# Nanobody mutations against a Flavobacterium DUF4907 protein

The target is a DUF4907 domain-containing protein from Flavobacterium.

Target sequence: MTTKINNYYRCIKLYSTIAVLLLLTSSCNTKQTNAPQSTVYRAGSGFGYSISIKGKLLIKQDFIPGIEGNTAFCDSLDAVKVSNCVIDKIKHKQMPGITQQDLDSLKIKTKC

Starting nanobody, numbered sequentially like the target: EVQLVESGGGLVQAGGSLRLSCVASGITIDNGFLAWYRQPPGNERDWVATILGELIMYADSVKGRFTVSRDNAKNTLYLQMNSLEPEDTATYYCWDYLNRIWGQGTLVTVSS

Modelled complex:
């Protein structure tokens, strides 16, 4: 009777240690703290993107940048392309604005 | 209503220093996506610097001489200009990327 109880406690402790280790490894897979991260979301009838750095939201872009008017992206892929362009400019310490030339080069749809 | 109001421009001798201010209303500077631009007489507006959260990016022509900072309590963006040259003569503008708003500008004249 005592031996079976000790085996159960050892299994419980081992399982608990494994669970804590799994939580720690998940935490160890956190993204680099200085790298910009983008998220694409629905914005009205289209899409927008946000950019966070060190977990802090810094850009919330509901509309296609670099053109007149308040037009959301036609699809999520275009939002991804433009957000990655902004991230590349930030990483290379370039002026982080989007121009019409950038939109043309990325083949962004501006009329839905 | 978002507004940006620049001040601190004036006449300064070459080698001198000047600090420009950009007071914002209708937005908070704390997490702003803002820039300094300048327009030399008879020329296009040129990018000077961008602030995005804690990140600051500078044009090559001003690196090491100009410094951007902010005072969140006064909702104010600063441009500290040191080692001024006659080529720095321009009207200096504050720009909000997301709201697409210019300030009225402040004139800096650097005499030889």

Every structure and binding effect here is a computed prediction, not a measurement.

## Trial 1

With Leu98 to Lys and Arg100 to Trp in CDR3, the binder was predicted to grip far worse than the starting design. Leu98 had only grazed the target, but Arg100 had hydrogen-bonded to target Asn70 and the backbone of Ile67 and Gly69. Losing those bonds may have mattered, though the variant had no reliable placement to examine.

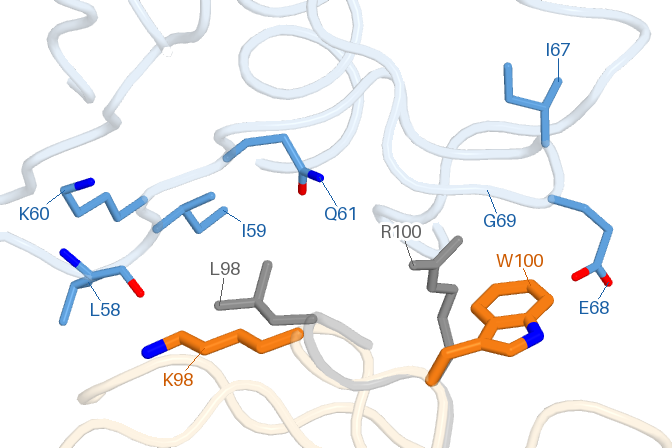
Leu98 to Lys and Arg100 to Trp on the earlier pose, near target Lys60, Ile67 and Gly69, with old side chains gray, new ones orange and target residues blue. Throughout, dashed lines are the polar contacts of just the one model drawn; the text counts only contacts that most of the models share.

## Trial 2

As for Gly53 to Tyr in CDR2 and Tyr97 to Trp in CDR3, predicted binding suffered badly. Gly53 had brushed target Leu58, and Tyr97 had rested against target Gly97. Either larger side chain might have crowded the interface, but the pose was too uncertain to tell.

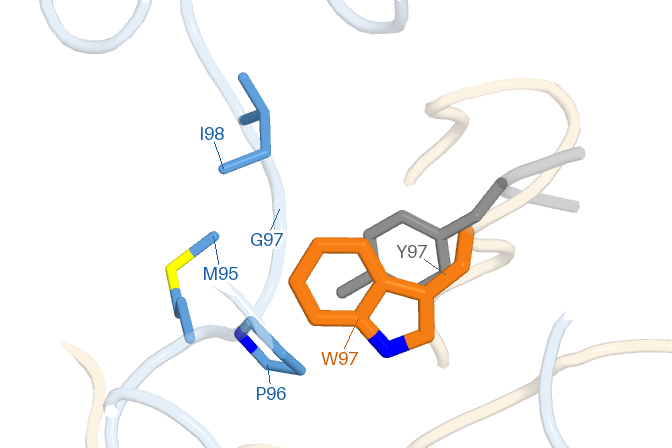
Tyr97 to Trp, near target Pro96 and Gly97.

## Trial 3

The predicted effect of Leu55 to Tyr in CDR2 was favorable, making this the incumbent. Leucine had contacted target Ile53; tyrosine also reached Pro36 and Ile90 and hydrogen-bonded to the Asn34 backbone. Its ring probably covered this nonpolar patch more fully. Elsewhere, binder Asp30 and Glu54 gained salt bridges to target Lys56 and Lys54, respectively, and binder Leu98 met target Ile59.

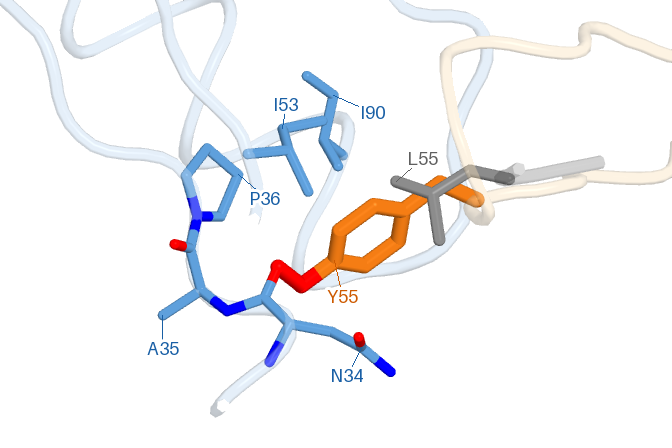
Leu55 to Tyr, among target Asn34, Pro36, Ile53 and Ile90.

## Trial 4

With Gly53 to Ser, Glu54 to Lys and Tyr97 to Asp, the modelled grip was far weaker than the incumbent's, and no dependable pose emerged. Binder Glu54 had paired with target Lys54, so reversing its charge plausibly caused repulsion. Aspartate also removed the ring beside target Gly97, leaving the blame unresolved.

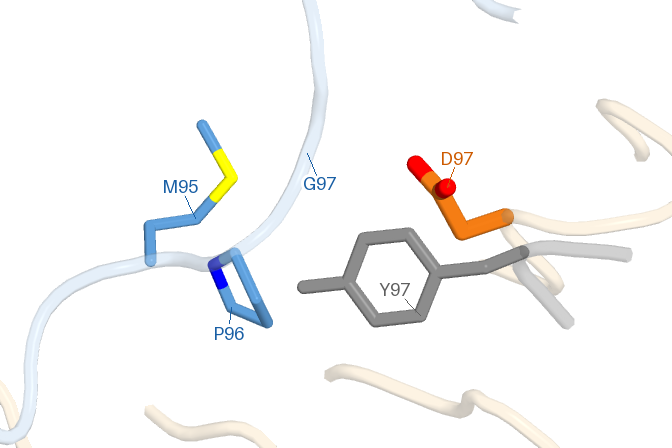
Tyr97 to Asp, near target Met95, Pro96 and Gly97.

## Trial 5

When it came to Gly53 to Arg alone, predicted binding fell sharply, and the binder could not be placed with confidence. Glycine had made only glancing contact with target Leu58. A bulky, positive side chain may be unwelcome so near target Lys54 and Lys56.

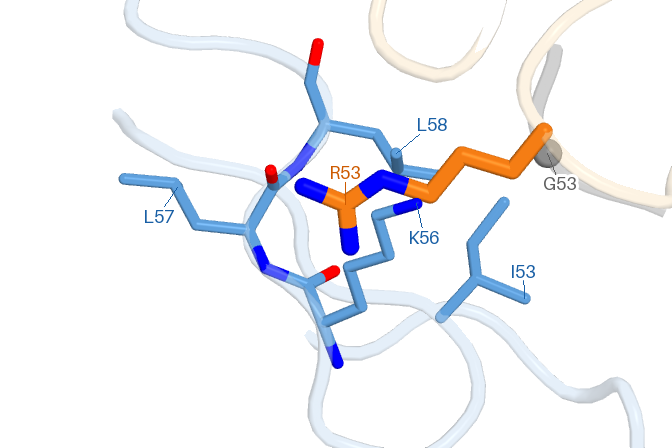
Gly53 to Arg on the earlier pose, near target Ile53, Lys56 and Leu58.

## Trial 6

The computed effect of Arg100 to Thr was strongly detrimental. Arginine's hydrogen bonds to target Ile67, Gly69 and Asn70 disappeared, and threonine found no lasting contact. This CDR3 position seemed to need a long hydrogen-bond donor to reach the target.

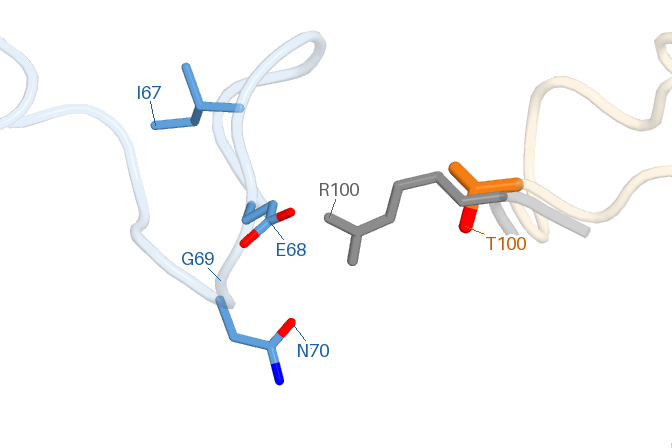
Arg100 to Thr, near target Ile67, Gly69 and Asn70.

## Trial 7

With Tyr58 to Ile in CDR2 and Arg100 to Pro, the binder was predicted to hold far less well. Tyr58 had only skimmed target Lys93, and neither replacement kept a consistent contact. Proline cannot donate arginine's hydrogen bonds, a likely contributor. The binder's Asp30 and Glu54 salt bridges also went, as did Tyr55's contact with target Pro36.

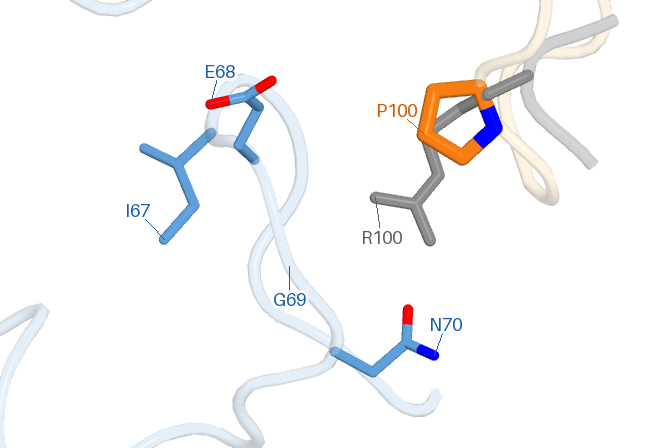
Arg100 to Pro, near target Ile67, Gly69 and Asn70.

## Trial 8

On the matter of Ile29 to Val and Asn31 to Asp in CDR1, predicted binding improved, and both mutations joined the incumbent. Position 29 made no persistent target contact either way. At position 31, a hydrogen bond to target Lys56 became a salt bridge. That charge pairing is the likelier explanation, although it was not tested separately.

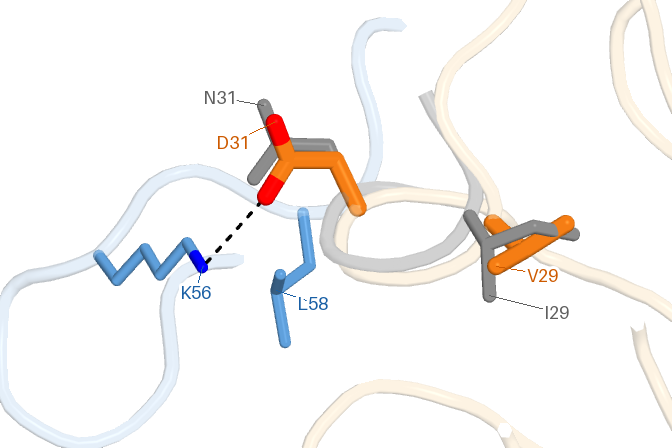
Asn31 to Asp and Ile29 to Val, near target Lys56 and Leu58.

## Trial 9

The effect of Tyr55 to Ile and Arg100 to Lys on computed binding was severely detrimental. Isoleucine lost target Pro36 and only brushed Ile53 and Ile90, while lysine traded arginine's hydrogen bonds for a faint touch on target Gln61. Binder Asp31, Phe33 and Tyr97 gained contacts, but Leu52 and Met57 lost some, and Asp30 lost its salt bridge. Loosening two anchors together may have been too costly.

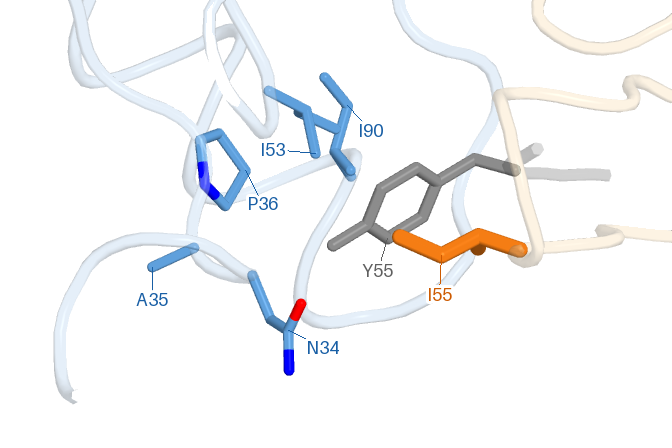
Tyr55 to Ile, among target Pro36, Ile53 and Ile90.

## Trial 10

With Phe33 to Met in CDR1, Gly53 to Asp and Arg100 to Lys, the binder was predicted to grip better and became the incumbent. Phenylalanine had contacted target Ile59 and Pro96; methionine added Leu58 and Ile90, perhaps because its flexible chain followed the hydrophobic surface better. Asp53 lay against target Ile53 and formed a salt bridge with Lys54, offering a negative charge that tyrosine, serine and arginine had lacked. Lys100 hydrogen-bonded to the target's Lys60 backbone in place of arginine's partners.

Binder Trp47 and Tyr97 gained contact with target Pro96, the latter leaving Gly97. Binder Asp31 settled against target Lys56 as Asp30's salt bridge was lost, and binder Leu52 left target Ile59. No single mutation could be credited.

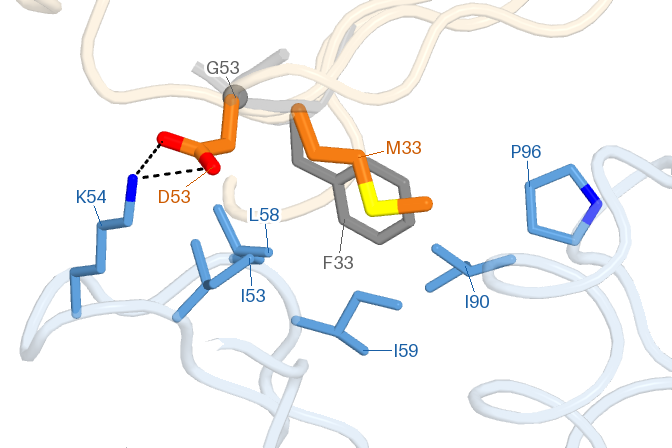
Phe33 to Met and Gly53 to Asp, with the old binder on the new pose, near target Lys54, Leu58, Ile59, Ile90 and Pro96.

## Trial 11

As for Leu52 to Glu in CDR2 and Tyr97 to Leu, predicted binding suffered heavily, with no trustworthy pose. Leu52 had nestled against target Leu58 and Ile90, where burying a charge would probably be expensive. The second mutation removed the ring against target Pro96, so either could have been responsible.

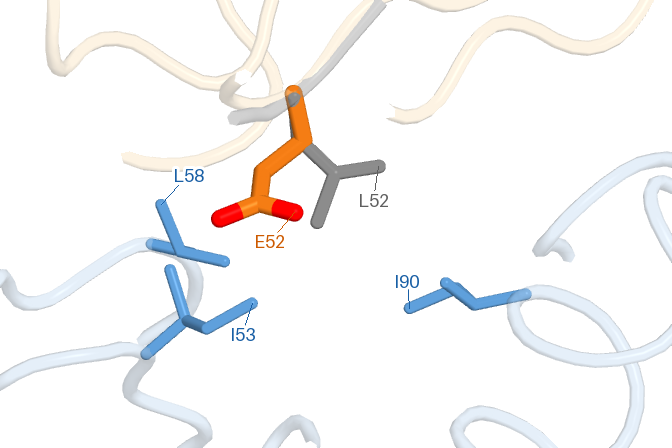
Leu52 to Glu on the earlier pose, near target Ile53, Leu58 and Ile90.

## Trial 12

The predicted effect of Gly32 to Ala in CDR1, with Thr50 to Asn and Ile56 to Val in CDR2, was strongly unfavorable. Gly32 and Ile56 had only grazed target Leu58 and Lys93, respectively, whereas Thr50 had sat against target Pro96. The more polar asparagine was a reasonable suspect, but the placement was too doubtful to confirm this.

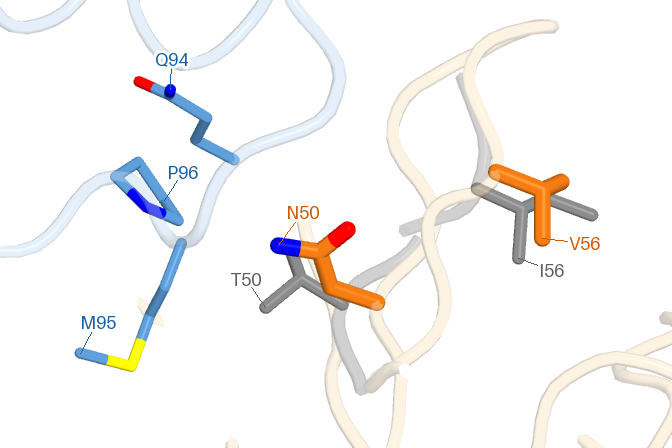
Thr50 to Asn and Ile56 to Val, near target Gln94, Met95 and Pro96.

## Trial 13

With Gly32 to Ala, Tyr55 to Ile and Ile56 to Leu, the modelled grip was about the same, and the incumbent stayed. Positions 32 and 56 remained marginal. Ile55 kept target Ile90 but lost Pro36 and Ile53; binder Leu98 gained target Lys60, and binder Met57 lost target Pro96. The contacts did not explain why losing tyrosine was tolerated here. Alanine's acceptance suggested it had not caused the previous drop alone.

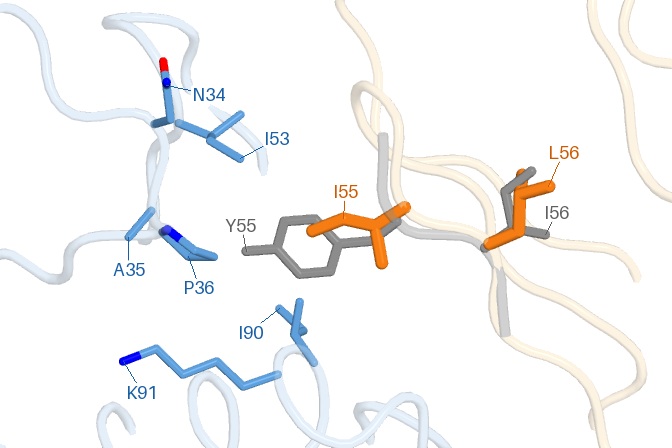
Tyr55 to Ile and Ile56 to Leu, near target Pro36, Ile53 and Ile90.

## Trial 14

On the matter of Gly32 to Pro, Ile56 to Glu and Met57 to Leu, predicted binding worsened greatly, leaving no credible pose. The first two positions had been peripheral, but Met57 in CDR2 had stretched across target Ile90, Lys93, Gln94 and Pro96. Branched leucine may have fitted poorly there, or proline may have distorted CDR1.

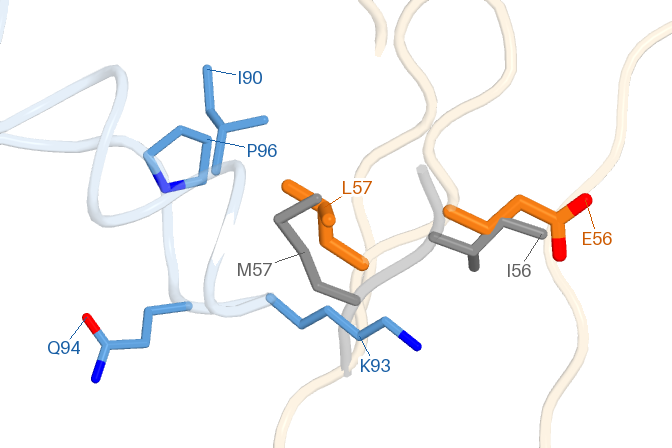
Met57 to Leu and Ile56 to Glu, near target Ile90, Lys93, Gln94 and Pro96.

## Trial 15

The computed effect of Gly32 to Phe and Leu98 to Ile was a large loss of binding. In the incumbent, Leu98 lay along target Leu57, Leu58 and Ile59, with a backbone-to-backbone hydrogen bond to Leu58. Isoleucine contacted target Lys56 instead, and Phe32 found no stable partner. Binder Met33 and Trp47 lost target Pro96, Met33 also lost Ile59, and binder Met33 and Leu52 gained target Ile53. The whole binder appeared to have slid, which either mutation could have caused.

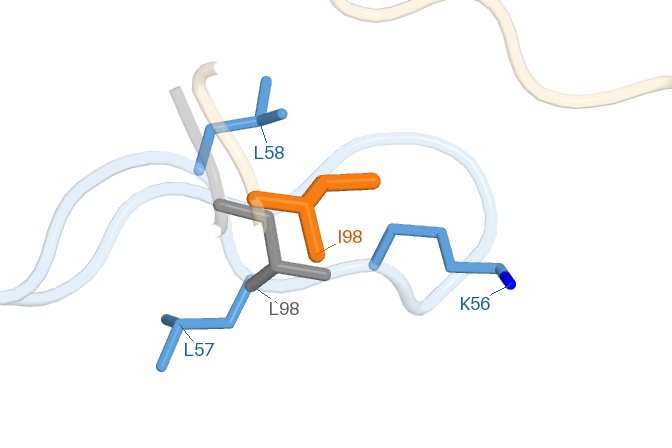
Leu98 to Ile, with the old binder on the new pose, near target Lys56, Leu57 and Leu58.

## Trial 16

With Tyr97 to Arg, the binder was predicted to grip far worse. Arginine exchanged tyrosine's contact with target Pro96 for a hydrogen bond to Gln61. Binder Trp47 also lost Pro96, Met57 lost target Ile90, and Leu98 lost its backbone bond. Tyrosine's ring probably supported the surrounding contacts, consistent with the poor showing of every variant that replaced it.

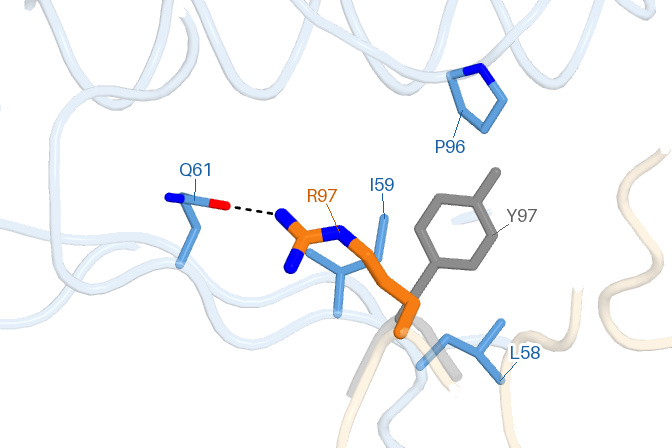
Tyr97 to Arg, near target Ile59, Gln61 and Pro96.

## What the predictions favor

The best design came from trial 10, with a confidently modelled interface and far better predicted binding than the start. It carried Val29, Asp31, Met33, Asp53, Tyr55 and Lys100.

Final sequence: EVQLVESGGGLVQAGGSLRLSCVASGITVDDGMLAWYRQPPGNERDWVATILDEYIMYADSVKGRFTVSRDNAKNTLYLQMNSLEPEDTATYYCWDYLNKIWGQGTLVTVSS

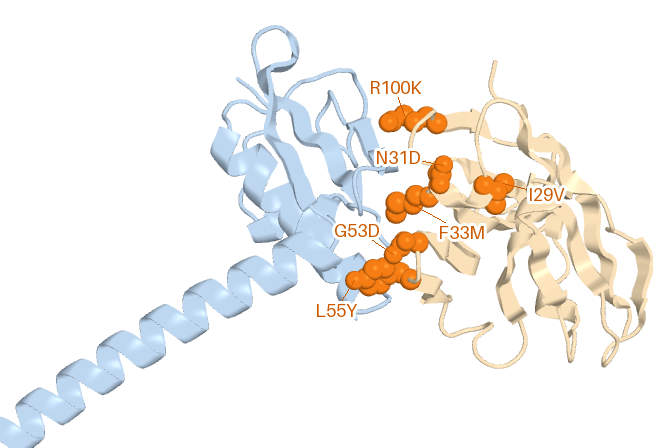
The final complex, with the target pale blue, the binder pale orange and side chains changed from the start as orange spheres.

The predictions favor nonpolar coverage of target Leu58, Ile59, Ile90 and Pro96, supplied by binder Met33, Leu52, Met57 and Tyr97, with Thr50 and framework Trp47 also against Pro96. Tyr55 extends this to target Pro36 and Ile53, though isoleucine was tolerated in one combination. Binder Leu98 adds side-chain contact and a backbone bond along the target's Leu57 to Ile59 strand.

Around that core, they favor acidic residues at binder positions 31 and 53, facing target Lys56 and Lys54. Position 100 appears to want a long, positive donor reaching target backbone: arginine, or lysine in the final design's setting.

They disfavor arginine at binder positions 53 and 97 and threonine at 100. On weaker evidence from combined mutations, they also discourage lysine at 54, a charge at 52, phenylalanine or proline at 32, and replacing Thr50, Met57 or Leu98.